The target is a DUF1932 domain-containing protein from Micrococcales, possibly a single domain of it: MKSLAAVVVEAVTAGRAAGCEDWVRDQIAGQLSGDVAAKIERYESGSRKHAVRRGHEMESVVEHLGALGVPSEMSEASVRFLGRLAEEERAAEQPRRA

The starting design is an 88-residue minibinder: SKVEEEIDKVMKEADEVLDKMVEEAKKHGSSLSDEIDEEKDEAKDAVKKEAEEVKNENDPEDVKESLQTELFAAILHLAHNLRKIISQ

Here is the predicted structure of the unmutated complex.
């Protein structure tokens, strides 16, 4: 839960720096509401299925946070995590050359 | 289709949030309006480009999440560029 809170605070800080805090808060509230159990399943499966694309999306976020002077620690960690997840998925699909 | 519905919703959301950002920036002078409008158009085009790349996906929630991430990145990029324009 503390790591989730850190992600939320980084995103809100970014939104405030960009002048769009309300938009960011609304997006987060939307993500944390509704069928949360289904969303947890989708986070895991979606992250594994789309790790490469999502990693690149987060690289873009890191770049733009840097341009705004907003610390990007959680986004940087997401890039590293998704990169490792992409390698795990690639290895699990088939033995090399199989 | 549900994927088309999610795309339409996010593009409408993009118009609204990007318009608000630009409206605020234009208060700094009418001579900057063309330059500010150009930056808004670039930000919106980034979201449109992502929408074209994901429009054939089968999963509406994944499409929505990808577009919202791209919109977030576009917002950050636009904010930076608007600050550069205004501070010059």
């Amino acid at each position: 839960m503390k790591s989730l809170a850190a992600v939320v605070v980084e995103a809100v800080t970014a939104g405030r720096a960009a002048g769009c805090e309300d938009w960011v808060r609304d997006q987060i509230a939307g993500q944390l509401s509704g069928d949360v159990a289904a969303k947890i399943e989708r986070y895991e499966s979606g992250s594994r299925k789309h790790a490469v694309r999502r990693g690149h999306e987060m690289e873009s976020v890191v770049e733009h946070l840097g341009a705004l002077g907003v610390p990007s620690e959680m986004s940087e960690a997401s890039v590293r995590f998704l990169g490792r997840l992409a390698e795990e998925e690639r290895a699990a699909e088939q033995p090399r050359r199989a | 289709s549900k994927v088309e519905e999610e795309i339409d919703k996010v593009m409408k959301e993009a118009d609204e949030v990007l318009d608000k950002m630009v409206e605020e920036a234009k208060k700094h002078g009418s001579s900057l309006s063309d330059e500010i409008d150009e930056e808004k158009d670039e930000a919106k085009d980034a979201v449109k480009k992502e929408a074209e790349e994901v429009k054939n996906e089968n999963d509406p929630e994944d499409v929505k999440e990808s577009l919202q991430t791209e919109l977030f990145a576009a917002i950050l990029h636009l904010a930076h560029n608007l600050r550069k324009i205004i501070s010059q």

The site is helical. On the target, Ala14, Ala17, Ala18, Cys20, Trp23, Val24, Val61, Leu65 and Leu68 form a nonpolar surface, adjoined by a polar stretch that includes Gln27, Gln31, Arg42, His50, Arg53, Arg54 and Glu57. The binder lays its third helix across both, while its first helix reaches target Cys20 and Trp23. All structures and outcomes here are computed, with no affinity measured. Each variant is compared with the working design, the best one so far, and mutations always refer to the binder.

F72R comes out far behind in the prediction. Binder Phe72, in the third helix, rests among target Ala14, Trp23, Val24 and Val61, whereas the arginine variant cannot be placed reliably at all. Burying a charge among nonpolar groups is a likely cause.

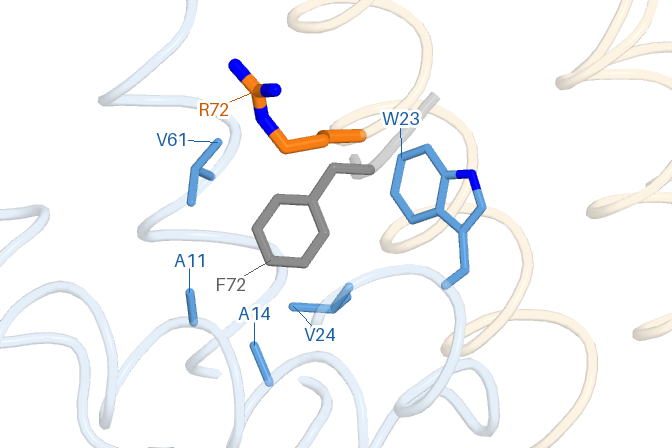
F72R beside target Ala14, Trp23, Val24 and Val61, with the old side chain gray, the new one orange and target residues blue. Only one of the repeated predictions is pictured each time, with dashes for its possible hydrogen bonds; the text follows the consensus of the predictions, so the two can differ.

V17I+E61L+A73H ranks worse. On the binder, Ile17 reaches target Cys20 as well as Trp23, Leu61 stays against target Arg42, and His73 presses on target Glu57 and Val61 where alanine only grazed the surface. Binder Asp62 trades its salt bridges with target Arg53 and Arg54 for one with Arg42, and binder Ser66 loses its hydrogen bond to target Glu57. The rearranged polar contacts may outweigh the added packing.

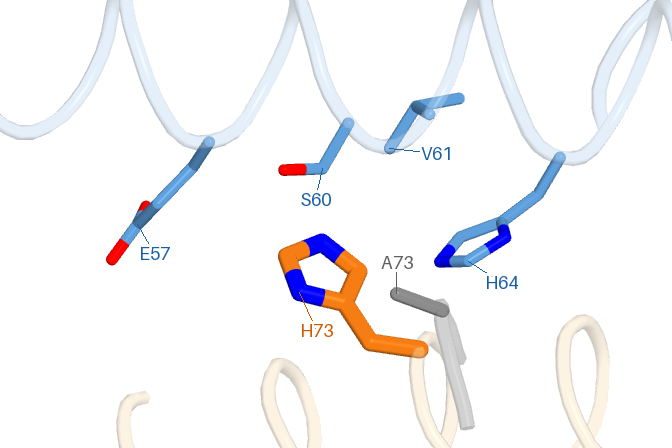
A73H with target Glu57, Ser60, Val61 and His64.

With E13D+H28K+H77K, predicted affinity rises, and this becomes the working design. The shorter binder Asp13 keeps the hydrogen bond to target Trp23 but gives up the one to Gln27. Binder position 28 makes no lasting contact before or after, and Lys77 lies against target His64 as histidine did. These contacts do not explain the gain.

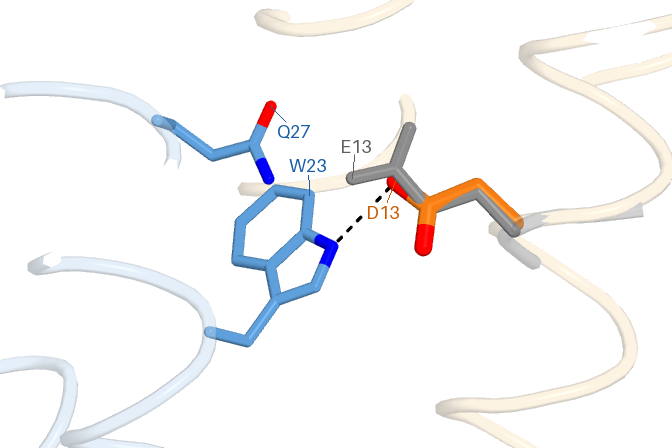
E13D with target Trp23 and Gln27.

N56G leaves the prediction essentially level and is not kept. This binder loop position stays clear of the target with either residue. Binder Glu65 exchanges its salt bridge with target Arg54 for contact with Gln31, at no apparent net cost.

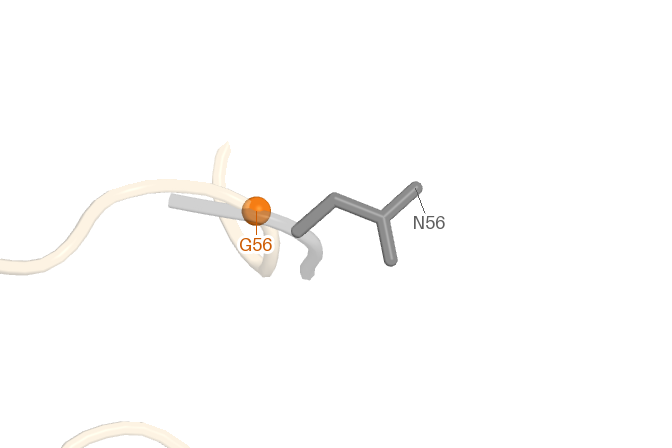
N56G, with no target residue near enough to draw.

V54L is computed to be favorable and joins the working design. In the binder's second helix, valine only brushes target Arg53, and leucine makes no persistent contact in this model, though later models put it against that arginine. Binder Glu65 also loses its bridge to target Arg54. Leucine's greater helix propensity might help, but the contacts offer no clear reason.

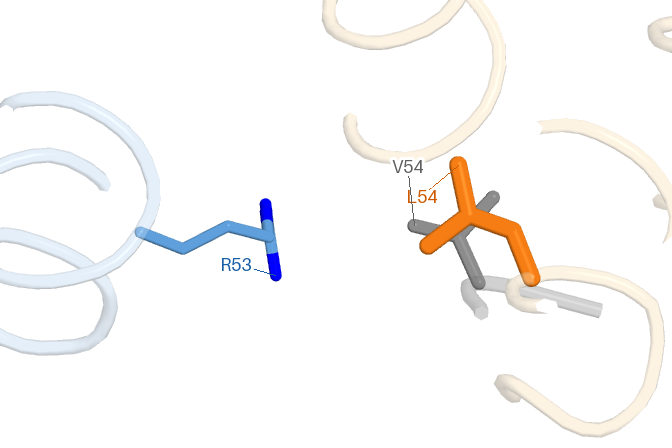
V54L near target Arg53.

D41K+R83N ranks about the same, so the working design stands. Binder position 41 is away from the interface with either charge. Binder Arg83, late in the third helix, hydrogen-bonds to the backbone of target Ala17 and leans on Leu68, while asparagine merely skims Leu68. Binder Ala79 also slips off that leucine.

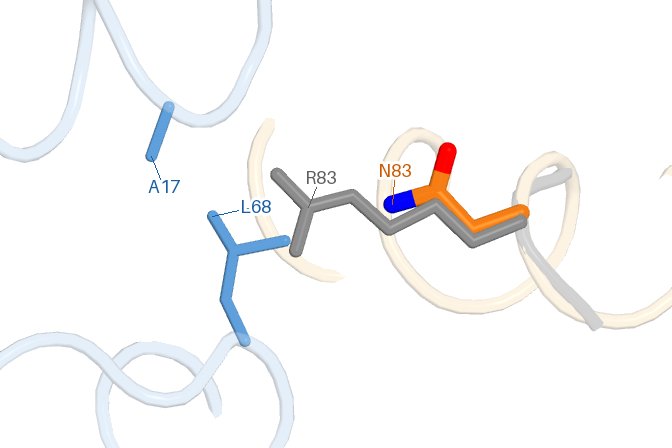
R83N, from D41K+R83N, with target Ala17 and Leu68.

R83N alone also makes no real difference to the prediction and is set aside. The hydrogen bond to target Ala17 again disappears, now with no second mutation to compensate. A bond at the edge of an interface competes with water, which may be why this one seems worth so little.

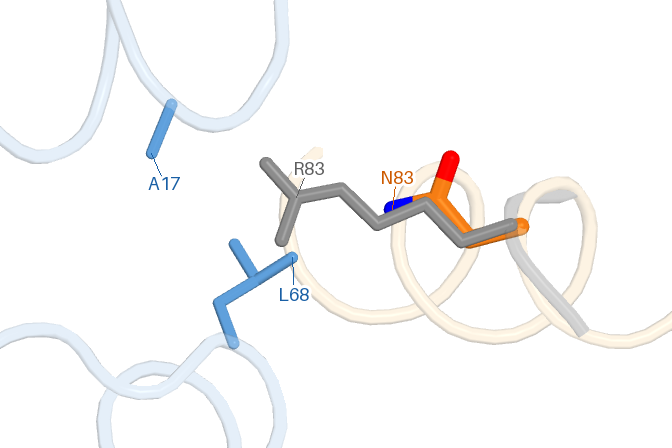
R83N alone with target Ala17 and Leu68.

N58D+E70M comes out ahead in the prediction, and both mutations are carried forward. Binder loop position 58 remains out of contact. In the third helix, Glu70 had no stable partner, but methionine lies along target Glu57, and binder Ala73 settles against target Ser60. The first helix loses some packing with target Cys20 and Trp23. Replacing an acid near target Glu57 with a flexible nonpolar chain plausibly helps, although the two mutations cannot be separated here.

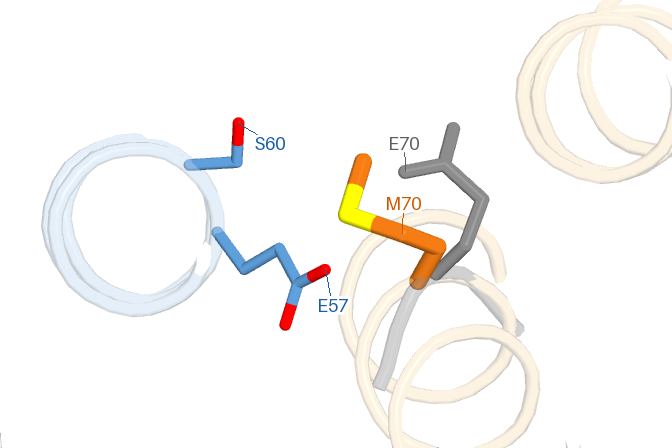
E70M with target Glu57 and Ser60.

Predicted affinity falls sharply with A79L. Leucine meets the same target residues as binder Ala79, namely Ala18 and Leu68, while binder Met21 loses target Cys20. The helices probably approach so closely here that a larger side chain pushes them apart, however well its chemistry matches.

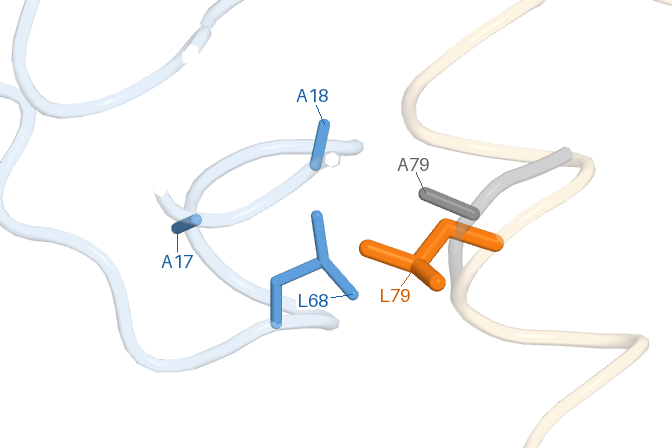
A79L with target Ala17, Ala18 and Leu68.

D59W+K77I is computed to be unfavorable. Binder Asp59, in the loop before the third helix, forms a salt bridge with target Arg42; tryptophan instead rests on Arg42 and Gly46. Binder Ile77 keeps the contact with target His64. The lost charge pair is the more visible suspect, but either mutation could contribute.

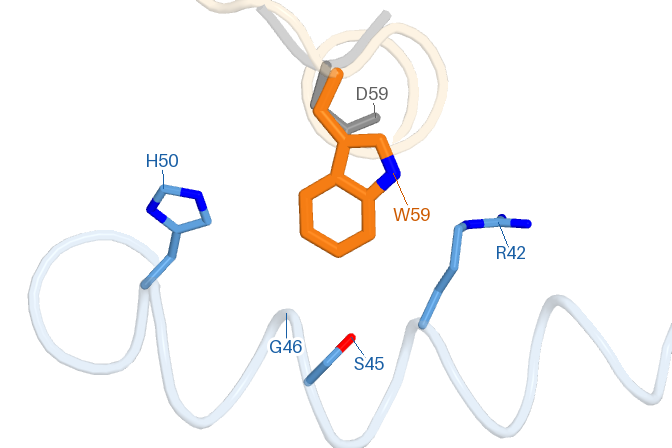
D59W with target Arg42, Ser45, Gly46 and His50.

F72W+R83D ranks worse. Binder Trp72 retains the phenylalanine's partners and adds target Gly15, while binder Asp83 lets go of the target. Binder Asp13 regains contacts with target Trp23 and Gln27, but binder Met21 and Ile75 both lose target Cys20, and binder Leu54 leaves target Arg53. The larger ring may disturb the surrounding fit, though the new acid could share the blame.

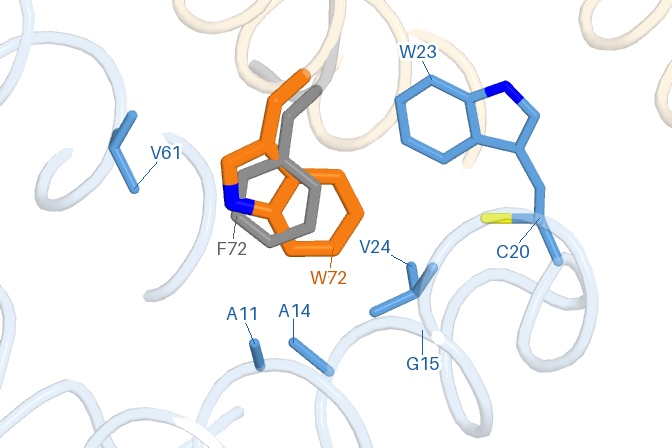
F72W with target Ala14, Gly15, Cys20, Trp23, Val24 and Val61.

E61H+S66M+R83V falls far behind in the prediction. Binder His61 still touches target Arg42, and Val83 makes no lasting contact. Binder Ser66 had hydrogen-bonded to target Arg53 and Glu57; methionine spreads over these, His50 and Arg54 without such bonds. New salt bridges form elsewhere, but binder Asp59 and Asp62 lose theirs to target Arg42 and Arg53, respectively, and binder Glu65 loses its hydrogen bond to target Gln31. Nonpolar bulk may suit this charged patch poorly.

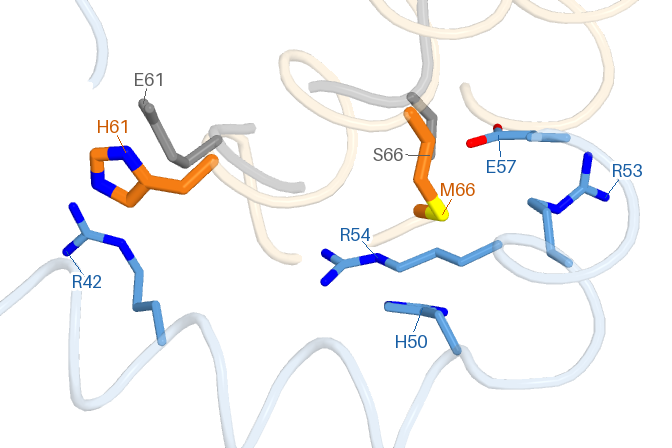
S66M and E61H with target Arg42, His50, Arg53, Arg54 and Glu57.

For E61D+T69S+F72L, predicted affinity falls steeply. Binder Asp61 gains a salt bridge with target Arg42, but Ser69 only grazes the target Glu57 that threonine lay against, and Leu72 keeps just target Trp23 of the ring's partners. Binder Ser66 and Met70 also lose target Glu57, and binder Ala73 loses target Ser60. An underfilled pocket at position 72 is a reasonable, though untested, explanation.

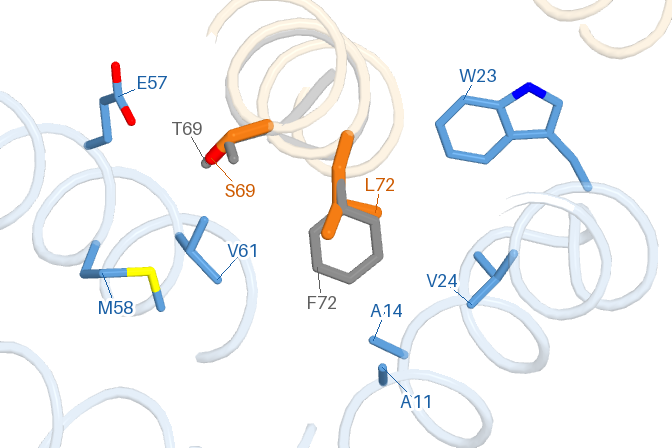
F72L and T69S with target Ala14, Trp23, Val24, Glu57 and Val61.

M70A ranks worse. Alanine cannot reach target Glu57, and binder Ala73 loses target Ser60, undoing the contacts that arrived with methionine. This single mutation suggests that Met70 contributes through its side chain, beyond simply removing an acid.

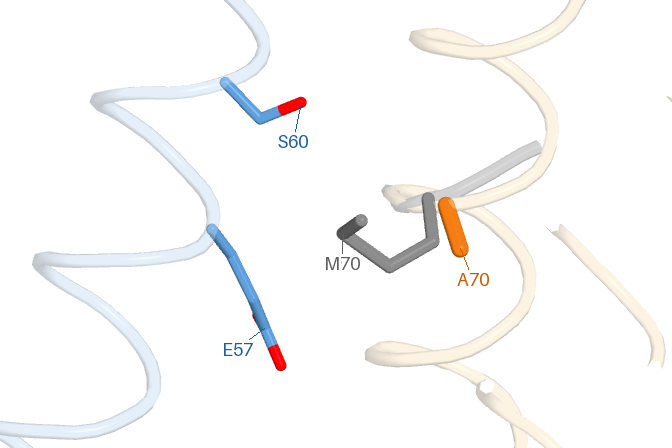
M70A with target Glu57 and Ser60.

R83K is computed to be neutral and is not adopted. Lysine preserves both the hydrogen bond to the backbone of target Ala17 and the contact with target Leu68, as one might expect from another long, basic side chain.

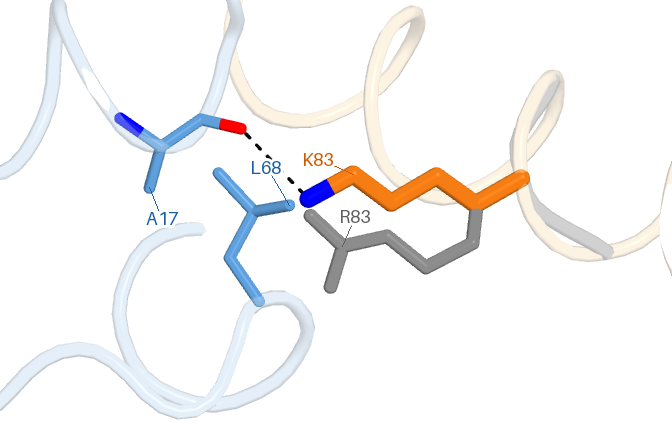
R83K with target Ala17 and Leu68.

E65I+R83Q comes out behind in the prediction. Binder Glu65 hydrogen-bonds to target Gln31, which isoleucine cannot do; it only brushes Gln31 and Tyr43. Binder Gln83 keeps faint contact with target Ala17 and Leu68. Since position 83 tolerates asparagine, the loss of a polar group at 65 is the likelier cause.

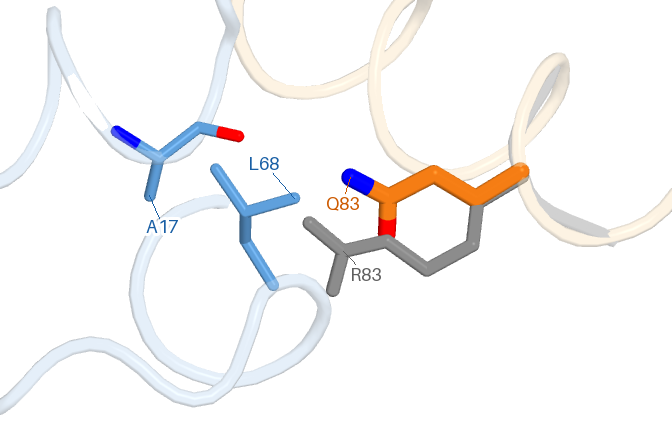
R83Q with target Ala17 and Leu68.

F72S is computed to be strongly unfavorable. Serine scarcely reaches target Trp23 and leaves Ala14, Val24 and Val61 uncovered. Binder Leu76 loses target Ala14 too, and renewed packing of binder Asp13 against target Trp23 does not compensate. With no charge introduced, this result suggests that the pocket needs to be filled.

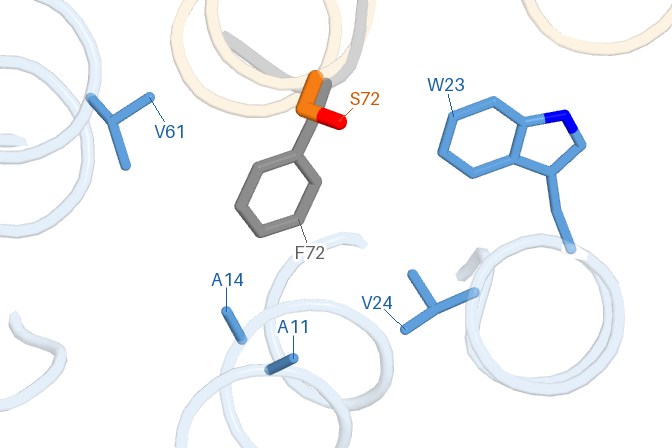
F72S with target Ala14, Trp23, Val24 and Val61.

D13E ranks level with the working design, which keeps its aspartate. Restoring glutamate recovers the hydrogen bond to target Gln27 and the packing against Trp23, with no predicted benefit. Either acid seems adequate, hinting that the earlier gain from E13D+H28K+H77K owed more to one or both lysines.

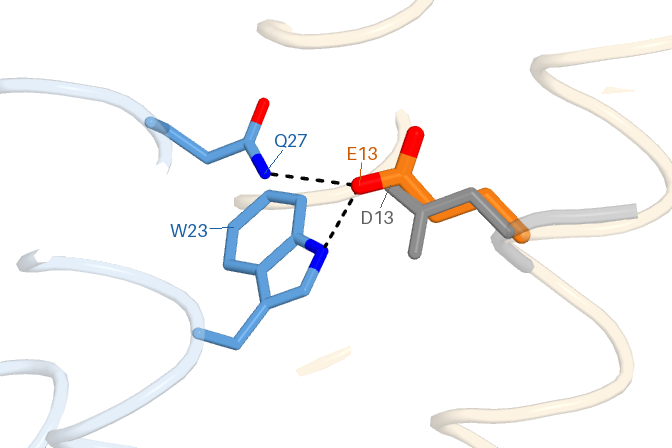
D13E with target Trp23 and Gln27.

E65T+S66L+A73T ranks much worse. Binder Thr65 loses the hydrogen bond to target Gln31, and Leu66 rests against target Arg53 in place of serine's bonds to Arg53 and Glu57. Binder Thr73 meets target Ser60 and Val61 as alanine did. Farther off, binder Met21 and Leu54 lose their contacts, and binder Glu50 moves away from the like-charged target Glu57. Lost hydrogen bonds again offer an explanation, without singling out one mutation.

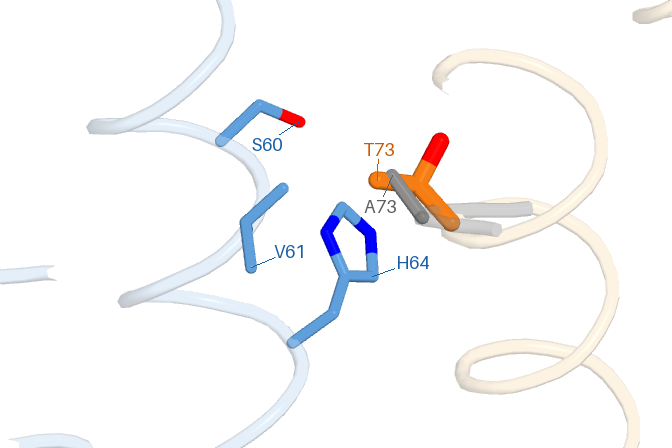
A73T with target Ser60, Val61 and His64.

The best design overall carries E13D+H28K+V54L+N58D+E70M+H77K. It ranks far better than the start, and its predicted interface is confident.

Final sequence: SKVEEEIDKVMKDADEVLDKMVEEAKKKGSSLSDEIDEEKDEAKDAVKKEAEELKNEDDPEDVKESLQTMLFAAILKLAHNLRKIISQ

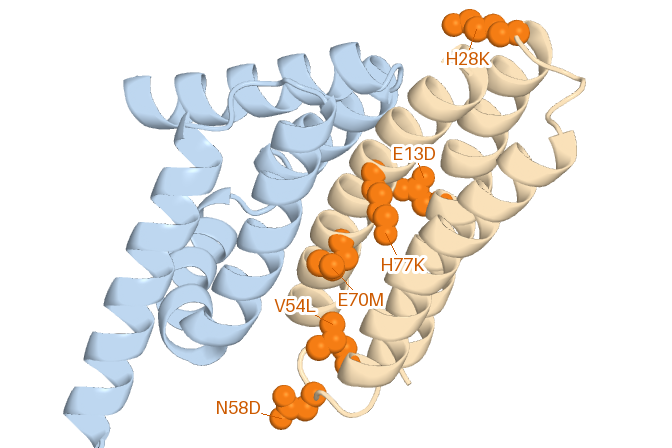
The final complex, with the target pale blue, the binder pale orange and side chains that differ from the start as orange spheres.

The predictions favor a binder whose third helix fits the target's nonpolar surface closely. Phenylalanine at binder position 72, among target Ala14, Trp23, Val24 and Val61, has the strongest support, and charged or small replacements should be avoided. Binder Leu71, Ile75 and Leu76 surround it, although they are never varied. Binder position 79 is best left as small as alanine, while position 70 favors methionine's reach toward target Glu57, and position 54 prefers leucine to valine.

Across the polar stretch, the predictions favor keeping binder Asp59 and Asp62 opposite the target's arginines, Glu65 by target Gln31, and a small hydrogen-bonding Ser66 between target Arg53 and Glu57. Variants that put nonpolar bulk at 59, 65 or 66 all rank worse, though always alongside other mutations. The edges allow more freedom, with either acid at binder position 13 and arginine, lysine or asparagine at 83.